# Nanobody variants against a cyanobacterial CHP02436-containing protein

Target, a CHP02436-containing protein from Cyanophyceae: MNHNNISIQDRTKNFAVRVIKAYVEINKRNYDDAAKVLSKQFLRSGTSIGANCAEAVFAQSKNDFVSKYSIALKEASETKYWIEIMIETELVSKKNLNL

Starting nanobody: EVQLLESGGGEVQPGGSLRLSCAASGSTLSGYFTSWYRQAPGKQREWVSTILHDGFTLYAESVKGRFTISRDNAKNTLYLQMSSLRAEDTAVYYCARGRGRTGILRSSIAYWGQGTLVTVKP

Folding the sequences together gives this model.
């Protein structure tokens, strides 16, 4: 049964898929070792957003639920930081980064 | 004109420590990505570590946990604290800075130092 609305879980999952695809594409270019290390930071933080949102579905308490979403927000902020750094260092072009 | 001058290289036994310095003149290091590279005889110059404009640090896997990059803005100096040195760390070490914040890629480096030799005796 499909829903007409996109949940936060579905949106963060879709974002995680886009992060993974971008990471794979970056690594196909055989970039400098510095670029590889930076892109791994982007991969970790970008996929952790959805992972924490998925875990929140099974929260054992309201405090646990809030904690999982708080972590997801922190990871989203970090992911925004890495995107900005990747654009500034020309590791990716703003035009080609569809996030 | 921006000039970078490395110092602190020398001979050391395996397991030893050295601290490299890179004094900058003609411009500040603060606000820029600044890096250490190294080049062993007969090999390509390889990235070692970068400190971002805001102080976040990145390390090559081969040196992570053994080397520490830092920057002293008041002295306009970049440092590399090296510990647990190994024979494969033998190289000329270069300080590097980009044109602006874009200095993480080798192709974006605008300024290089002359290098300081580190020799880890077998």

The site was largely helical. Binder Trp47, Leu58 and Ile104 covered a hydrophobic patch formed by target Ala34, Val37 and Leu38. CDR2 met target Tyr81 and Trp82, while CDR3 reached target Asp32, Glu88 and Thr89.

All structures and outcomes here were predicted by a model, and none was measured experimentally. Numbering is sequential along each chain. Every mutation was made in the baseline, the best binder so far.

## 1. Leu52→Phe and Arg101→Ile

Binder Leu52 grazed target Tyr81 and Trp82, and Arg101 formed a salt bridge with target Glu88. The mutations brought a large predicted loss. The model could not place this candidate reliably; the missing charge or the bulkier ring may have been responsible.

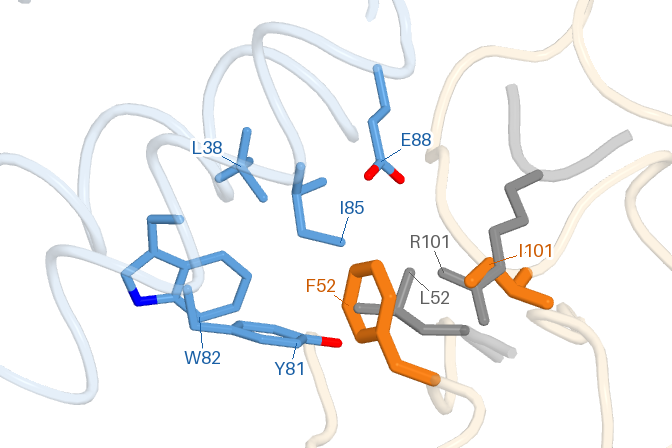
Leu52→Phe and Arg101→Ile near target Tyr81, Trp82 and Glu88, with old side chains gray, new ones orange and target residues blue. Dashes in these pictures mark polar contacts in a single prediction; the text goes by what most predictions agree on, which may be fewer bonds.

## 2. Phe33→Ala and Leu105→Phe

Binder Phe33 rested on target Ile85 and Thr89, while Leu105 skimmed the surface around target Asp32 and Leu91. This candidate was less likely to bind, by the model. Its placement was uncertain, so no contacts explained the loss.

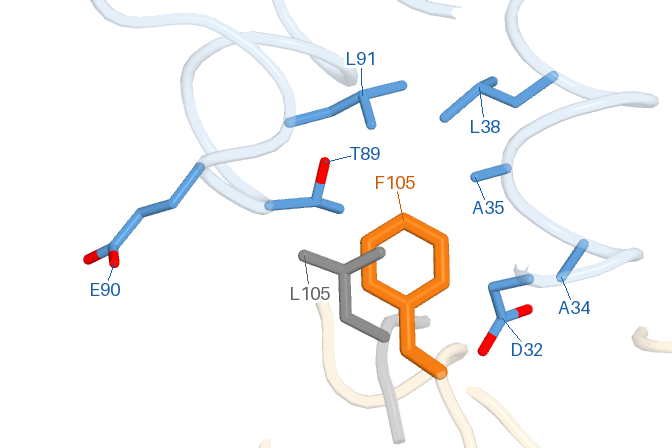
Leu105→Phe near target Asp32, Ala35 and Leu91.

## 3. Leu52→Ile and Phe56→Arg

Binder Leu52 brushed target Tyr81 and Trp82, and Phe56 lay against the latter. The pair was predicted to strengthen binding and entered the baseline. Both new residues packed against target Tyr81, and Arg56 also kept the Trp82 contact. Arginine's flat, positive tip suits aromatic rings, which may have helped.

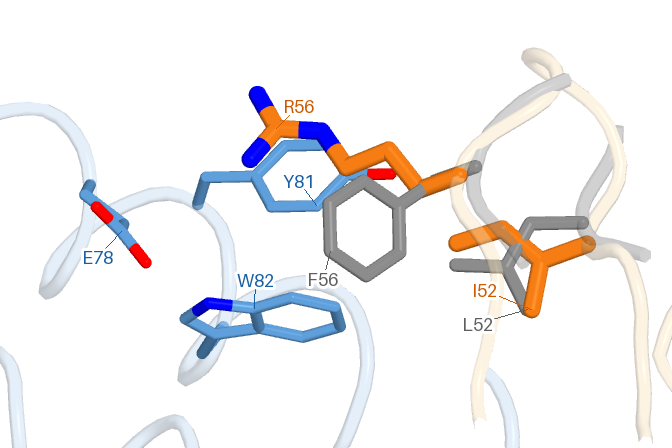
Phe56→Arg and Leu52→Ile beside target Glu78, Tyr81 and Trp82.

## 4. Gly103→Pro and Leu105→Gly

Binder Gly103 had no lasting contact, whereas Leu105 touched target Asp32 and Leu91. A large predicted loss followed. Pro103 met target Ala34 and Ala35, but Gly105 made little contact, the binder shifted, and its Arg106 lost a backbone hydrogen bond to target Asp32. Stiffening one position while loosening another probably reshaped CDR3.

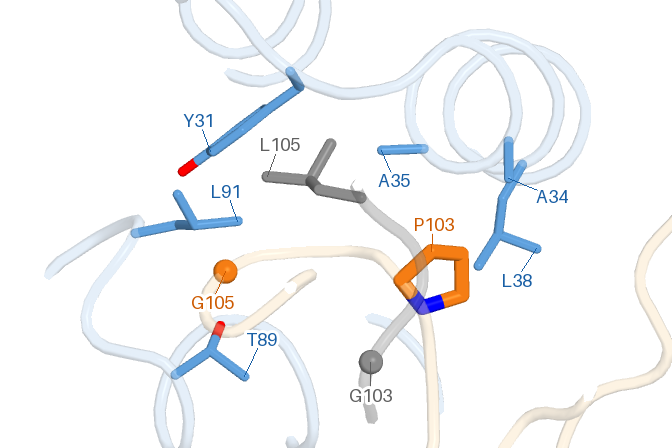
Leu105→Gly and Gly103→Pro near target Ala34, Ala35 and Leu91, with the old binder overlaid on the new pose.

## 5. Asp54→Leu and Arg56→Trp

Binder Asp54 hydrogen-bonded to target Tyr81, and Arg56 lay across target Tyr81 and Trp82. Replacing them was predicted to weaken binding. Trp56 additionally reached target Glu78, while Leu54 stayed against Tyr81 without the hydrogen bond. Hydrophobic bulk apparently could not substitute for the polar groups.

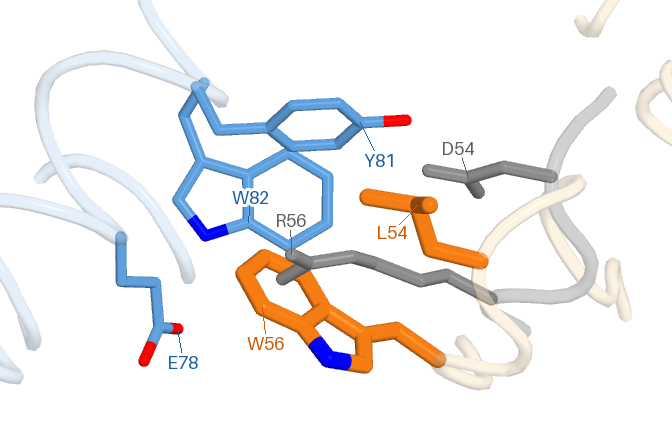
Arg56→Trp and Asp54→Leu with target Glu78, Tyr81 and Trp82.

## 6. Leu58→His and Arg106→Asn

Binder Leu58 nestled among target Val37, Leu38 and Trp82, and Arg106 made its backbone hydrogen bond to target Asp32. The mutations were predicted to be severely damaging, and no dependable pose emerged. Polar histidine may have suited the hydrophobic patch poorly, though its effect was not isolated.

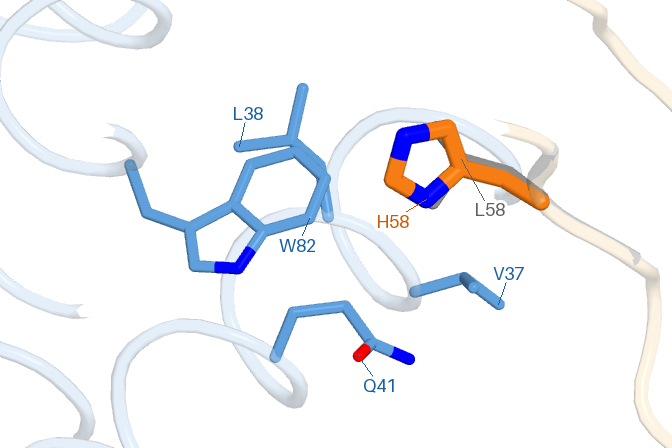
Leu58→His, overlaid on the baseline pose, near target Val37, Leu38 and Trp82.

## 7. Arg56→Thr and Ile104→Leu

Binder Arg56 contacted target Tyr81 and Trp82, and Ile104 contacted target Ala34 and Thr89. The model found binding far less likely and settled on no clear arrangement. Threonine may have been too short to cover the rings.

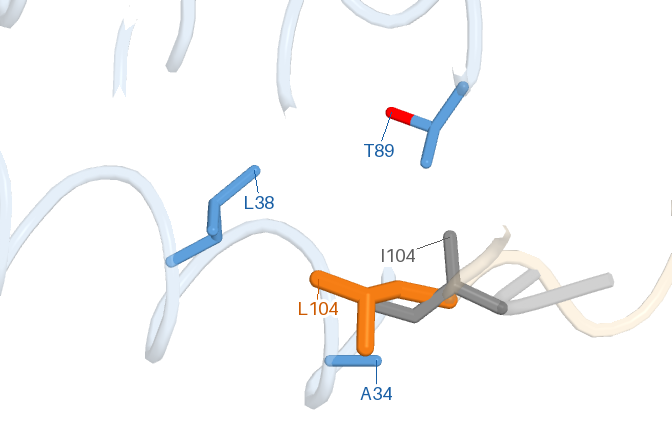
Ile104→Leu among target Ala34, Leu38 and Thr89.

## 8. Asp54→Phe and Leu58→Ile

Binder Asp54 hydrogen-bonded to target Tyr81, while Leu58 covered target Val37, Leu38 and Trp82. The result was a predicted loss. Phe54 kept only packing, Ile58 no longer reached target Trp82, and binder Glu46 approached the like-charged target Asp33. Any of these could have contributed.

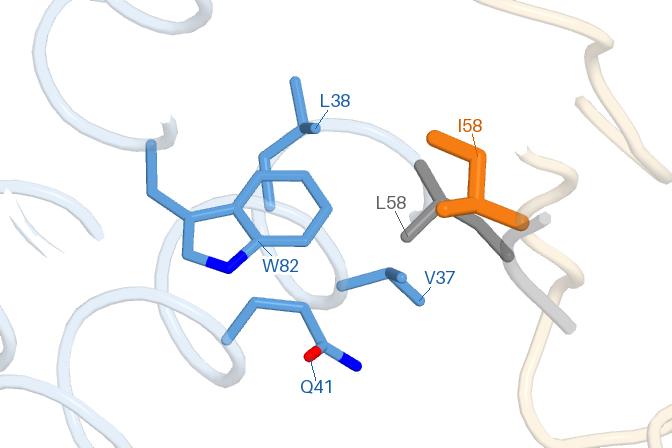
Leu58→Ile beside target Val37, Leu38 and Trp82.

## 9. His53→Phe and Thr102→Tyr

Binder His53 lightly touched target Tyr81, Ile85 and Glu88, and Thr102 sat against target Glu88 and Thr89. Binding was predicted to weaken. Phe53 met target Tyr81, and Tyr102 met target Ile85 and Glu88. Binder Asp54 lost its hydrogen bond, perhaps outweighing a new salt bridge between binder Arg56 and target Glu78.

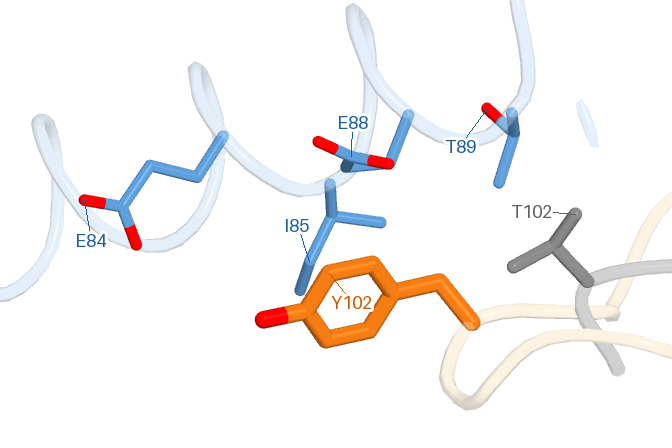
Thr102→Tyr near target Ile85, Glu88 and Thr89.

## 10. His53→Tyr and Ile104→Leu

Binder His53 skirted target Tyr81, Ile85 and Glu88, while Ile104 lay against target Ala34 and Thr89. This candidate gave a predicted gain and became the baseline. Tyr53 packed against target Ile85 and Glu88, hydrogen-bonding to the latter, and Leu104 added target Leu38. Binder Arg101 also regained its salt bridge. Tyrosine's hydroxyl plausibly helped, and Leu104's presence here suggested that Thr56 had been the liability in candidate 7.

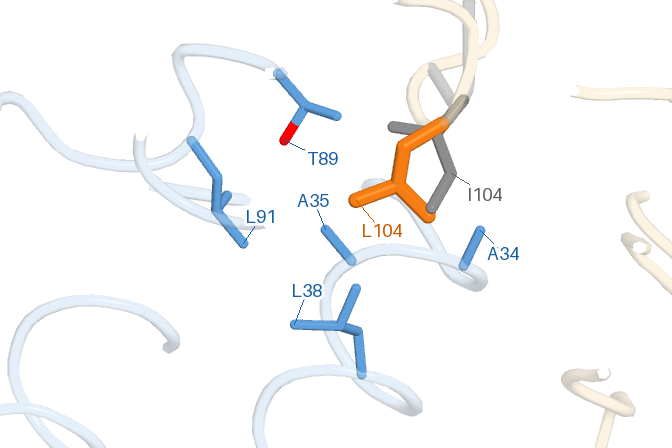
Ile104→Leu with target Ala34, Leu38 and Thr89.

## 11. Phe33→Gly and Leu104→Ile

Binder Phe33 touched target Thr89, and Leu104 touched target Ala34, Leu38 and Thr89. By the model, binding became more likely, and both mutations were carried forward. Ile104 kept the same partners, Gly33 had no steady contact, and Tyr53 lost its hydrogen bond. However, binder Ile52 reached target Ile85, and Thr102 hydrogen-bonded to target Thr89. Removing the ring may have let neighboring loops settle closer.

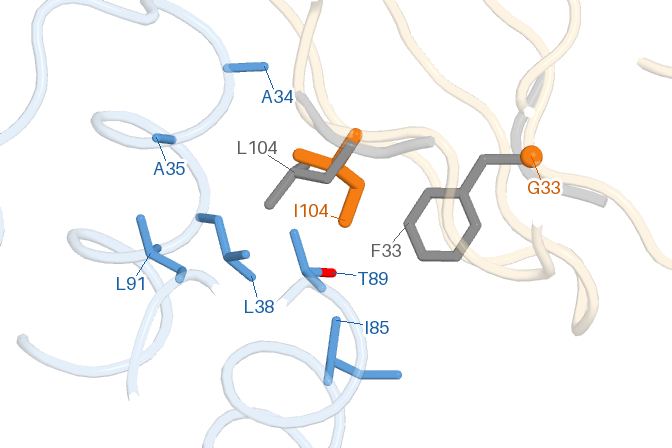
Leu104→Ile and Phe33→Gly near target Leu38, Ile85 and Thr89.

## 12. Thr102→Val and Leu105→Tyr

Binder Thr102 touched target Ile85 and Glu88 and hydrogen-bonded to Thr89; Leu105 rested on target Asp32, Ala35 and Thr89. The predicted loss was large, leaving no trustworthy pose. Valine lacks threonine's hydroxyl, and tyrosine may have crowded the site.

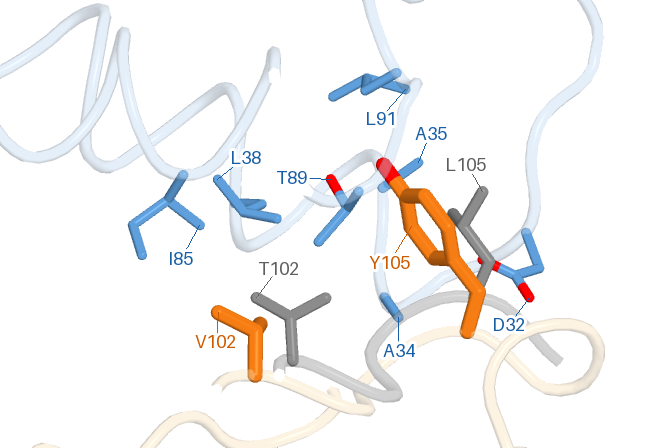
Leu105→Tyr and Thr102→Val near target Asp32, Ile85 and Thr89.

## 13. Arg56→Asp and Ile104→Leu

Binder Arg56 leaned on target Tyr81, and Ile104 on target Ala34, Leu38 and Thr89. The pair was predicted to weaken binding greatly, and the pose was unresolved. Since Leu104 had been accommodated before, the likelier cause was placing a short, negative side chain near target Glu78.

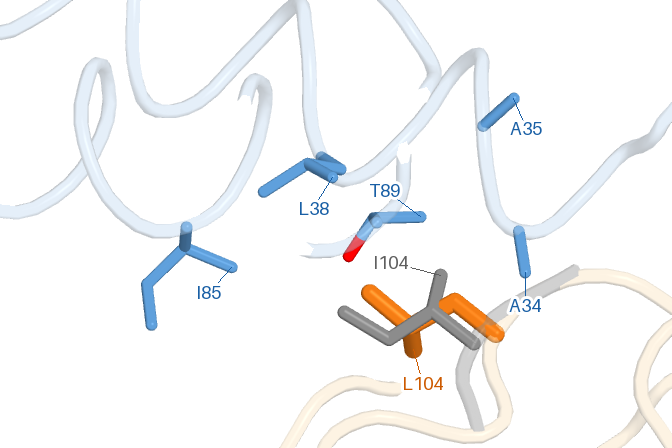
Ile104→Leu, overlaid on the baseline pose, among target Ala34, Leu38 and Thr89.

## 14. Asp54→Glu and Tyr59→Pro

Binder Asp54 hydrogen-bonded to target Tyr81, and Tyr59 grazed target Val37. These mutations were predicted to be damaging. Both contacts survived, leaving no direct explanation. Proline may have strained the backbone, and binder Ile52 did lose target Ile85.

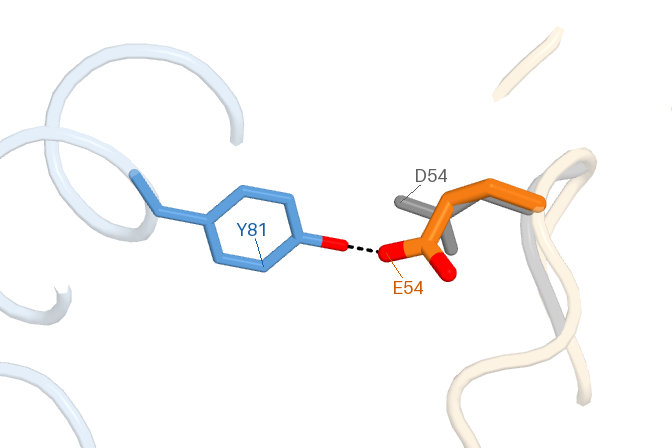
Asp54→Glu beside target Tyr81.

## 15. Asp54→Asn and Ile104→Asn

Binder Asp54 bonded to target Tyr81, while Ile104 sat among target Ala34, Leu38 and Thr89. The model judged this candidate much less likely to bind and could not position it with confidence. Burying a polar amide against the hydrophobic patch was a plausible cause, although Asn54 may have contributed.

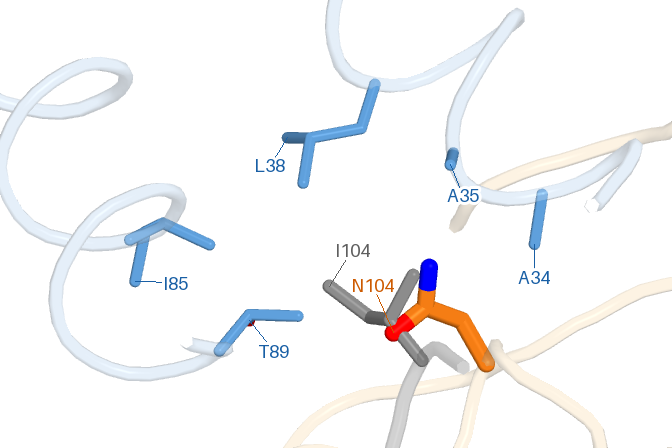
Ile104→Asn, overlaid on the baseline pose, near target Ala34, Leu38 and Thr89.

## 16. Tyr32→Val and Ile52→Leu

Binder Tyr32 had no stable partner, and Ile52 touched target Ile85. The outcome was a predicted loss. Val32 remained unengaged, Leu52 switched to target Trp82, and binder Thr102 and Arg106 lost their hydrogen bonds. Isoleucine's branching may have seated the binder better.

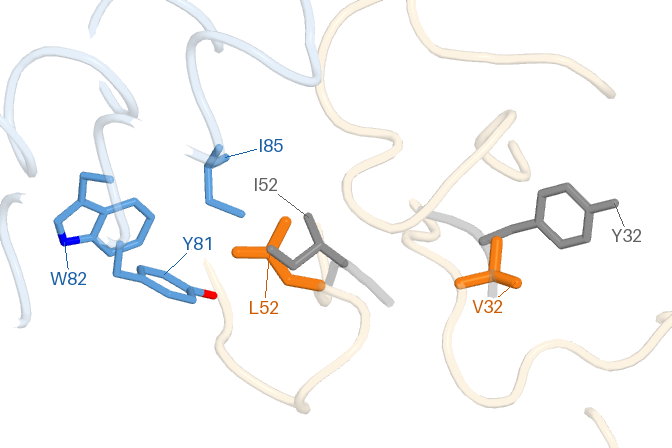
Ile52→Leu and Tyr32→Val with target Tyr81, Trp82 and Ile85.

## 17. Tyr53→Thr and Arg106→Met

Binder Tyr53 only brushed target Ile85, and Arg106 had a backbone hydrogen bond to target Asp32. Predicted binding weakened sharply. Neither new residue held a steady contact, and binder Thr102 lost its hydrogen bond to target Thr89. Arginine may have helped anchor CDR3 beside the acidic target loop, though the lost tyrosine could also have mattered.

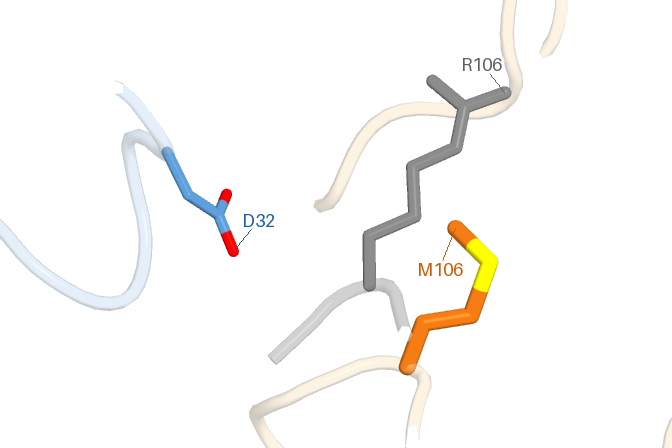
Arg106→Met near target Asp32.

## What the target wants from a binder

The best design was candidate 11: EVQLLESGGGEVQPGGSLRLSCAASGSTLSGYGTSWYRQAPGKQREWVSTIIYDGRTLYAESVKGRFTISRDNAKNTLYLQMSSLRAEDTAVYYCARGRGRTGILRSSIAYWGQGTLVTVKP

It differed from the start by Phe33→Gly, Leu52→Ile, His53→Tyr and Phe56→Arg, which together gave a large predicted gain and a confidently modelled interface.

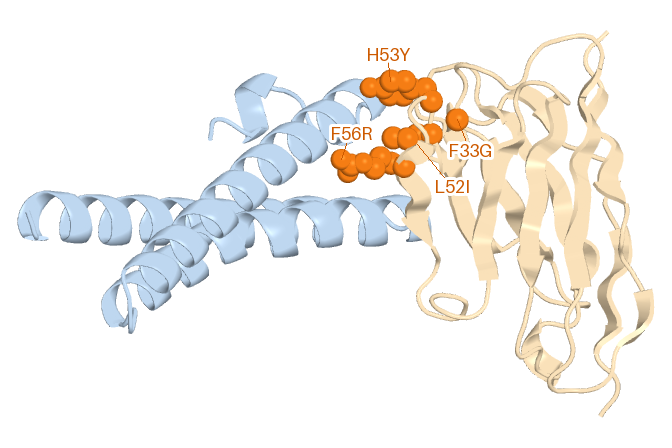
The final complex, with the target pale blue, the binder pale orange and side chains differing from the start as orange spheres.

Because mutations came in pairs, preferences at single positions remain inferences. The predictions favored hydrophobic cover for target Ala34, Val37 and Leu38, supplied by binder Trp47 (never varied), Leu58 and isoleucine or leucine at 104, with Leu105 alongside. Around target Tyr81 and Ile85, they favored a branched Ile52, a hydrogen-bonding Asp54 and a long, positive Arg56, in combination with Tyr53 and a small Gly33. In CDR3, they favored Arg101 facing target Glu88, Thr102 bonding to target Thr89, and Arg106 beside target Asp32.

The predictions disfavored candidates with polar residues at binder positions 58 or 104, short or acidic ones at 56, aromatics or glycine at 105, proline at 59 or 103, or replacements for Asp54, Arg101, Thr102 or Arg106.